Student: Glycine cleavage system H protein has a distinctive loop lysine, the one that normally carries its lipoyl group. How does an antibody Fv fit around it?

The target sequence is: MAKELLVPDNLLYTREHEWVLLLQNGNARVGITDYAQHELGDIVHVEMPEVEKRLEKGDTAAEIESVKSVASVYAPVTGTVVACNESLDPADVNGNPYDKGWLFEMSCDTTDGLLNPTEYRGIIS

The starting Fv is: VH: QVQLQETGGGLVQPGGSMKISCVTSGFTFSKYEMSWVRQSPGKGLEWVAEIFEYLVPGTTYYAPSVKGRFTVSRDDSQNMVYLQMNNLRAEDTGIYYCAQFNKKKKAFDYWGQGTTVTVSS VL: DIVLTQTPLTLPVSPGQRATISCRASQSLLLLITNVLNWYQQKPGQPPKLLVHAASNLASGVPARFSGSGSGTDFTLTIHPVEPEDFATYYCQQSRDLPYTFGGGTKLEIK

The two are predicted to dock like this:
Amino acid sequence: MAKELLVPDNLLYTREHEWVLLLQNGNARVGITDYAQHELGDIVHVEMPEVEKRLEKGDTAAEIESVKSVASVYAPVTGTVVACNESLDPADVNGNPYDKGWLFEMSCDTTDGLLNPTEYRGIIS
Amino acid sequence: QVQLQETGGGLVQPGGSMKISCVTSGFTFSKYEMSWVRQSPGKGLEWVAEIFEYLVPGTTYYAPSVKGRFTVSRDDSQNMVYLQMNNLRAEDTGIYYCAQFNKKKKAFDYWGQGTTVTVSS
Amino acid sequence: DIVLTQTPLTLPVSPGQRATISCRASQSLLLLITNVLNWYQQKPGQPPKLLVHAASNLASGVPARFSGSGSGTDFTLTIHPVEPEDFATYYCQQSRDLPYTFGGGTKLEIK
């Protein structure tokens, strides 16, 4: 059952197991890491943030419910929610966490405090 | 005010069967997974069975000591959870509690008063 | 299965003093950022009552004299000051992995 957990080199990360993709327009796309989905088990529901909601870094932005647990997804940066993944299938959070499994996008003034992939690999090792 | 009330305990011979029930009120029952936890002087507190909420219907888990002999079920229209116990053994003797498992806390949040099951010749 | 070992088995204290109860897990109870270790109080003839969840979060209505701490495999419940209504048995319990398991209990007794 165990397999290698992916940590893409083109993303930034949080200690709370979120990933951040900086988009060309300067916004941040956010999801949970392969490590996090593996630890949570099968995802059955995602509670998205409201579009236009202002969040401070560390605020609860979304909630993920798996068969066995509920976990918070924390805002990785300070900003305003600009979009949510309206086509999300919860199973894609497990099977495709870095692509189809993205959760929401928000504005992003700074990436201060985010981890590079090497730093994040150190946390989950 | 969350309320849980177990019924159906009593004396049963080894090898026999018994069904215990728990009626609930004061919360949206279908949204919560429900647990059976038993207590005996010899084994202390022991989680027995779990039945998951409406997003994962029909999903159940059992302690190894009861798997294959016990069946947990629920009736969301009646706010009831049940435990069917077959092929009972002396070590199944104890107080059986119905508990609401809170998935966000990952803890047994509210407990009933318990019903006593005695397996004895 | 994750084994929880509580110490001491019996803890005599006088009202007004500090009580410290330990729970050690056979493997880490960390799930992502949360240590999934709970504490329950049980008085004779009553069901257990949740005191602490996620190692340190007090349940609703629990007095501030109760506190939980610890991480990984080592956890502590502290009661300070001990009040007469606190004499009871205390259990730790893990929900990190199925089967969920309980510690053997610590009986807090009047000294």

Tutor: Every structure and effect here comes from computational prediction, with no binding measurements behind it. HC and LC mark the antibody's heavy and light chains, and numbering is sequential along each chain. Your lysine is target K68, in a site that includes acidic E39, E63 and E65 and nonpolar V44, V67 and V70.

Student: The first step is LC L31Y/R96M. LC L31 touches target E39, while LC R96 forms a salt bridge with it near the like-charged target K68. What happens?

Tutor: The pair is predicted to destabilize the complex greatly. The tyrosine hydrogen-bonds to target S69 and the E39 backbone, but the methionine finds no steady partner. Losing the salt bridge may outweigh those gains.

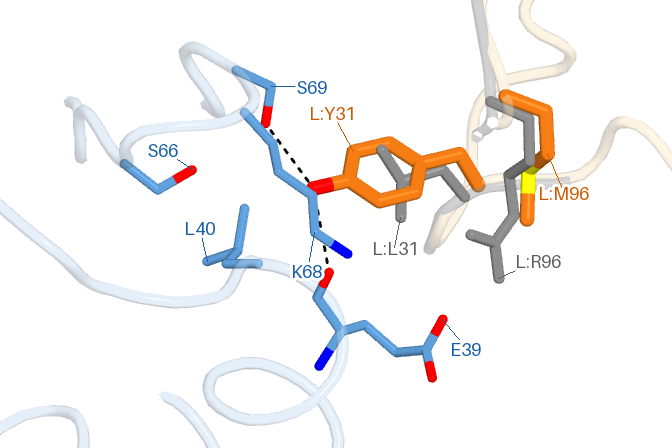
LC L31Y/R96M near target E39, K68 and S69, with old side chains gray, new ones orange and target residues blue. The close-ups each come from a single predicted structure, whose polar contacts are dashed; the description keeps to bonds found in a majority of the models.

Student: What about HC V56F/K103R? HC V56 touches target V44. HC K103 pairs with target E65, bonds to the S66 backbone and lies along K68, S69 and V70.

Tutor: Predicted stability is about unchanged, so the starting design remains the incumbent, our best so far. The phenylalanine adds contacts with target E65, S66 and V67, while the arginine keeps the polar bonds but loses the lysine's packing. Gain and loss may cancel.

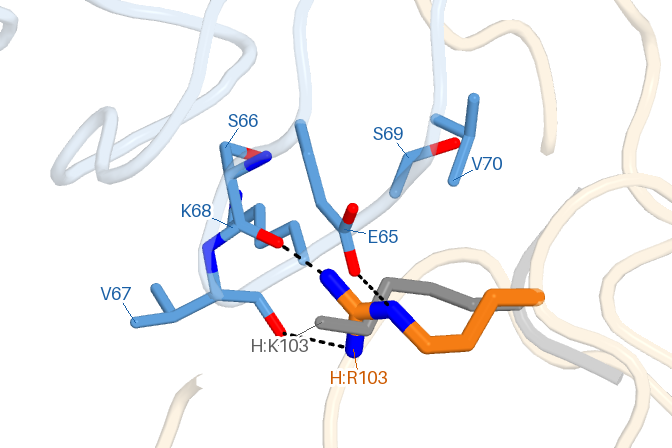
HC K103R beside target residues E65 through V70.

Student: And HC K104I with LC D97E? The lysine pairs with target E63 and touches V70; the aspartate has no steady contact.

Tutor: This step is predicted to destabilize the complex severely. The isoleucine only grazes target V70, and the glutamate gains nothing. The lost charge pair is the likeliest cause.

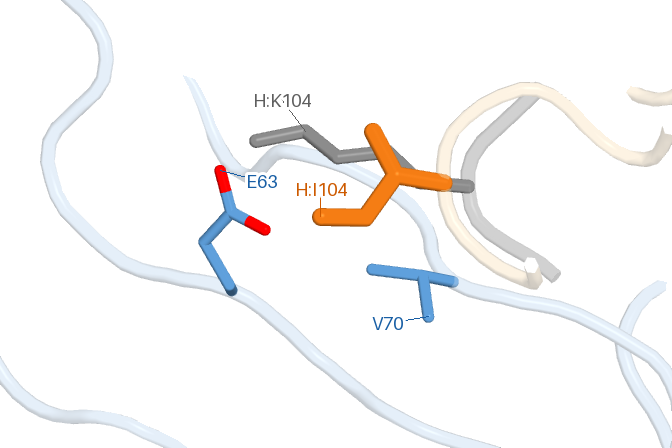
HC K104I with target E63 and V70.

Student: HC E53 sits near target E65, acid beside acid. How does HC E53P fare alongside LC D97G?

Tutor: Strong destabilization is predicted. Neither new residue engages the target, and HC K106 loses its hydrogen bond to the target K68 backbone. A repulsion is gone, but proline's rigidity or glycine's flexibility may disturb the binding loops.

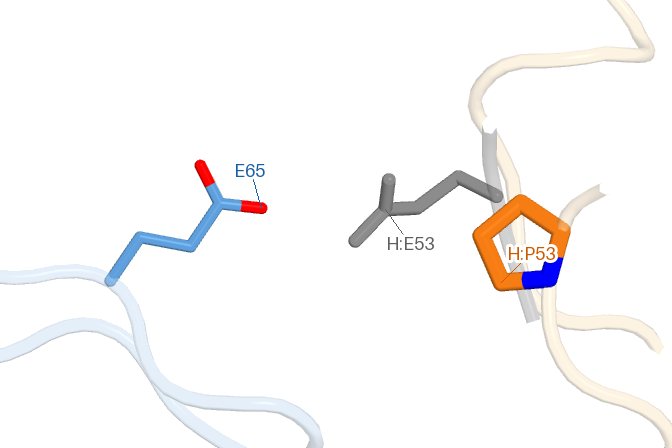
HC E53P near target E65.

Student: Next is HC F52V with LC I33N. The phenylalanine rests against target V67, and the isoleucine against target E16 and Y74.

Tutor: Together they are predicted to destabilize the complex. The valine scarcely reaches target V67. The asparagine stays against target E16 and bonds to its backbone, but leaves Y74. Reduced nonpolar contact is a plausible reason.

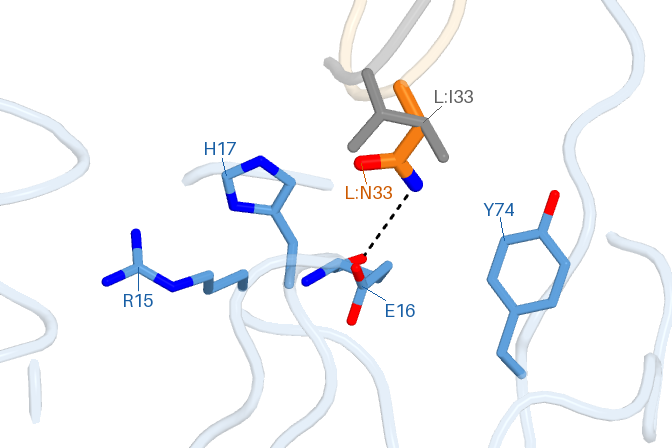
LC I33N among target R15, E16, H17 and Y74.

Student: What of HC K104T with LC L32E? The lysine meets target E63 and V70, and the leucine nestles among target H17, Y35, A36, E39 and L40.

Tutor: These substitutions are predicted to destabilize the complex greatly, and no reliable binding arrangement emerges from which to read contacts. Conceivably, placing an acid in a partly nonpolar pocket beside target E39 compounds the removal of a salt bridge.

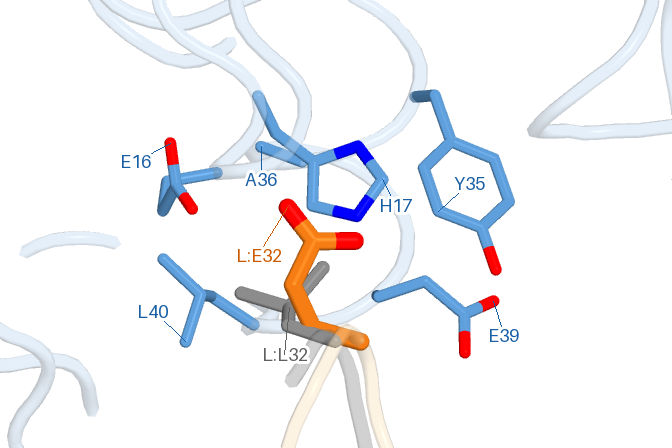
LC L32E overlaid on the incumbent's pose, with target H17, Y35, A36, E39 and L40.

Student: How about HC E53N with LC Y100F? The glutamate is that neighbor of target E65, and the tyrosine has no lasting target contact.

Tutor: This pair is predicted to stabilize the complex and gives us a new incumbent. HC N53 hydrogen-bonds to target E65, while LC F100 stays unengaged. HC K106 shifts its backbone bond from target K68 to V70, and acidic HC E33 now lies near target E65. Exchanging a repulsion for a hydrogen bond, which proline cannot donate, probably helps, though neither substitution is tested alone.

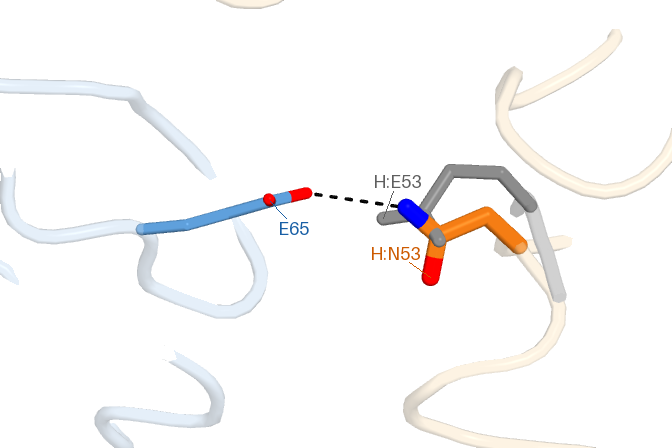
HC E53N near target E65.

Student: From there, consider HC K103P/K106R. HC K103 holds target E65, S66, S69 and V70, and HC K106 bonds to the target V70 backbone.

Tutor: The prediction is a large destabilization. The proline retains packing and a backbone bond with target V70 but loses the other partners. The arginine bonds to the target K68 backbone and touches S69. Since arginine at HC 103 appears tolerable, the missing positive charge there may matter, as may loop shape.

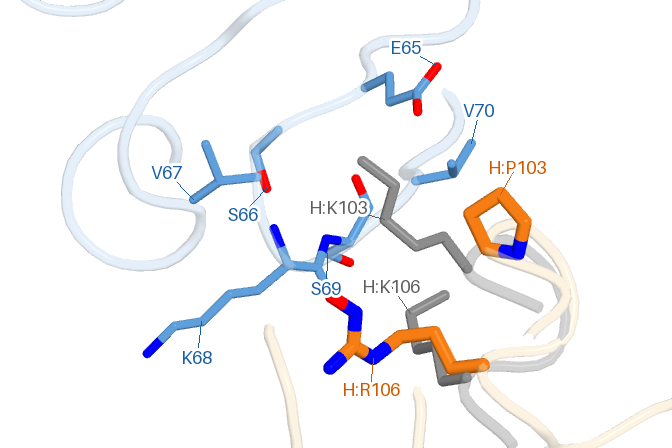
HC K103P/K106R along target residues E65 through V70.

Student: What does HC F52L/L55R do? In the incumbent, HC F52 touches target V67 and HC L55 touches target H45.

Tutor: It is predicted to stabilize the complex, and both substitutions carry forward. HC L52 still reaches target V67. HC R55 lies against target V44 and H45, hydrogen-bonds to H45 and forms a salt bridge with E65. A long cationic side chain seems well suited to this acidic patch, although the leucine may contribute too.

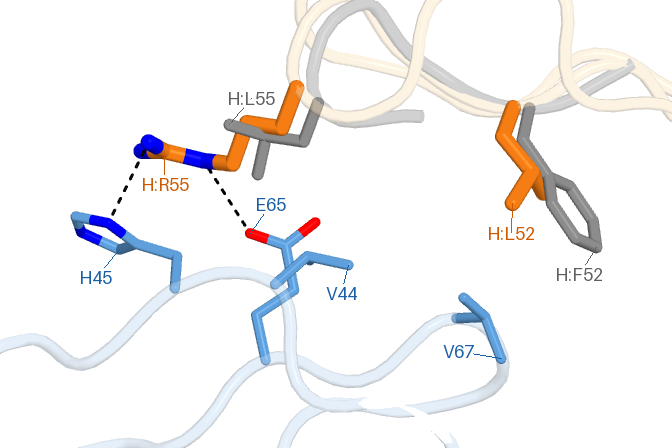
HC F52L/L55R with target V44, H45, E65 and V67.

Student: Then HC L52V with LC L32F? The HC leucine contacts target V67, and the LC leucine occupies the pocket between target H17 and L40.

Tutor: That combination is predicted to destabilize the complex sharply. The valine loses target V67, while the phenylalanine stays at the pocket but misses L40. Neighboring LC L31 also loses target E39 and K68. Valine again looks too short, and the ring may fit poorly.

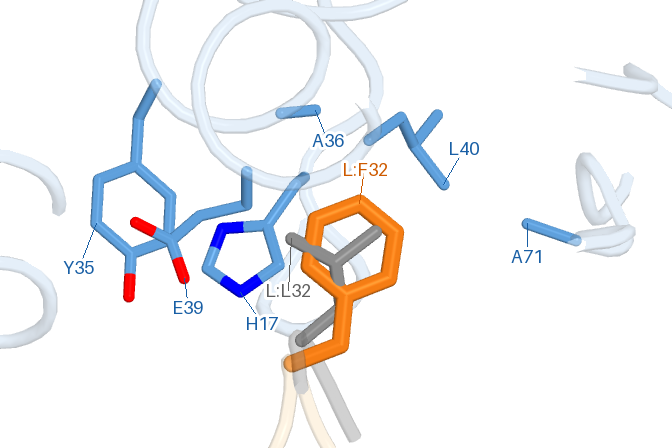
LC L32F among target H17, Y35, A36, E39 and L40.

Student: And HC V56F/G58D? The valine touches target V44, and the glycine has no steady partner.

Tutor: The step is predicted to destabilize the complex. The phenylalanine again spans target V44, E65, S66 and V67, and the aspartate stays unengaged. Meanwhile HC L52, HC K106 and LC L31 lose their holds on target V67, V70 and K68, respectively. Perhaps the bulky ring displaces other parts of the interface.

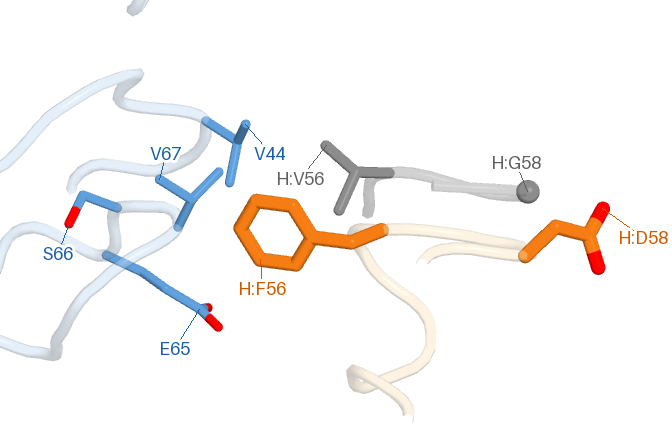
HC V56F/G58D with target V44, E65, S66 and V67.

Student: Suppose HC G58D comes with LC L98F. Neither original residue consistently contacts the target.

Tutor: These are predicted to stabilize the complex, and both join the incumbent. LC F98 settles against target K68, HC D58 still lacks a partner, and HC R55 leaves target V44. The ring plausibly covers the lysine's hydrocarbon stem; the contacts reveal no role for the aspartate.

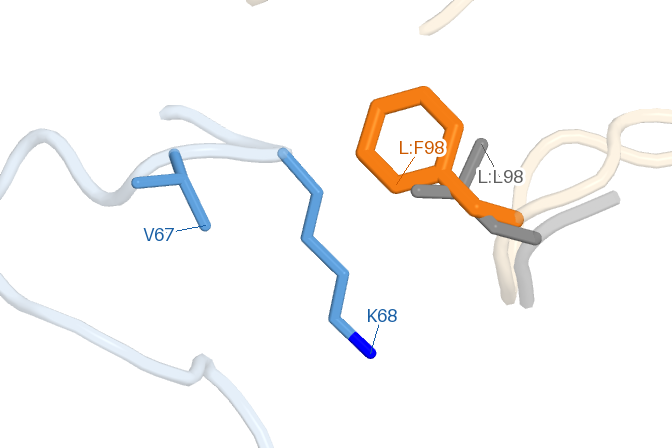
LC L98F beside target V67 and K68.

Student: What about HC R55S with LC L32N? The arginine engages target H45 and E65, and the leucine touches target H17, Y35, A36, E39 and L40.

Tutor: A major destabilization is predicted. The serine reaches neither partner, and the asparagine loses target Y35 and L40. The missing salt bridge and the thinner packing could both contribute.

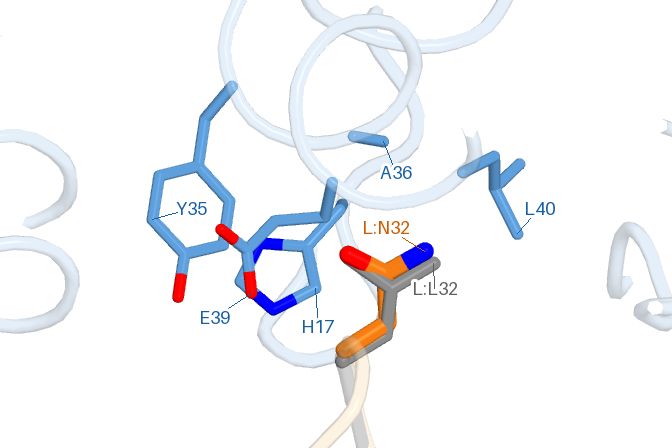
LC L32N among target H17, Y35, A36, E39 and L40.

Student: And HC V56P with LC L32S, replacing the valine against target V44 and that same pocket leucine?

Tutor: They are predicted to destabilize the complex greatly, leaving the antibody's placement too uncertain to assign contacts. Serine is probably too small and polar for the pocket, and proline may distort its loop.

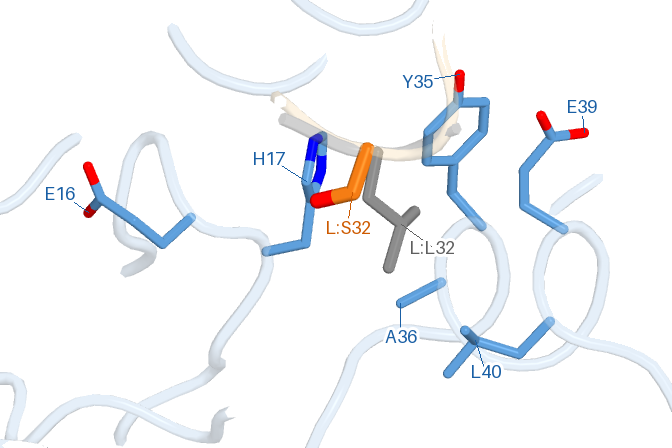
LC L32S overlaid on the incumbent's pose, with target H17, Y35, A36, E39 and L40.

Student: Which design is best overall?

Tutor: The one carrying HC F52L/E53N/L55R/G58D and LC L98F/Y100F, which is predicted to form a far more stable complex than the start.

Its sequence is: VH: QVQLQETGGGLVQPGGSMKISCVTSGFTFSKYEMSWVRQSPGKGLEWVAEILNYRVPDTTYYAPSVKGRFTVSRDDSQNMVYLQMNNLRAEDTGIYYCAQFNKKKKAFDYWGQGTTVTVSS VL: DIVLTQTPLTLPVSPGQRATISCRASQSLLLLITNVLNWYQQKPGQPPKLLVHAASNLASGVPARFSGSGSGTDFTLTIHPVEPEDFATYYCQQSRDFPFTFGGGTKLEIK

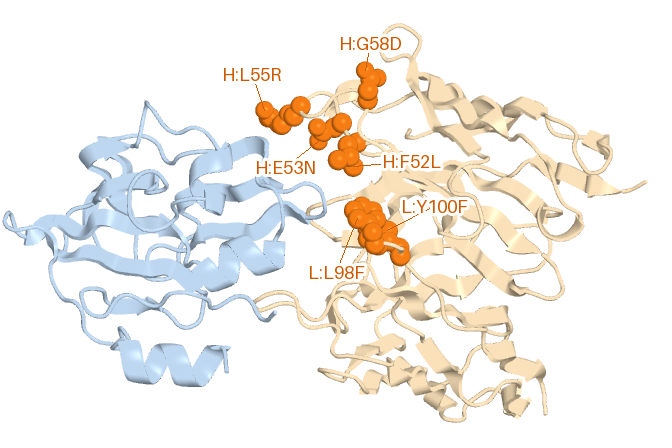
The whole final complex, with the target pale blue, the binder pale orange and side chains that differ from the start as orange spheres.

Student: So what does this target want from a binder?

Tutor: The predictions favor positive charges and hydrogen-bond donors facing its acids: HC N53, R55 and K103 around target E65, HC K104 at target E63, and LC R96 at target E39. They also favor medium-sized nonpolar side chains, notably LC L32 in the pocket by target Y35 and L40, along with LC I33 at target Y74, HC L52 at target V67 and HC V56 at target V44. Target K68 is modelled between nonpolar LC L31 and F98, with a salt bridge to LC D97.

Because the substitutions come in pairs, individual roles remain inferences. Still, the predictions argue against removing salt bridges, making LC 32 polar or aromatic, shrinking HC 52 to valine, or putting proline at HC 53, 56 or 103.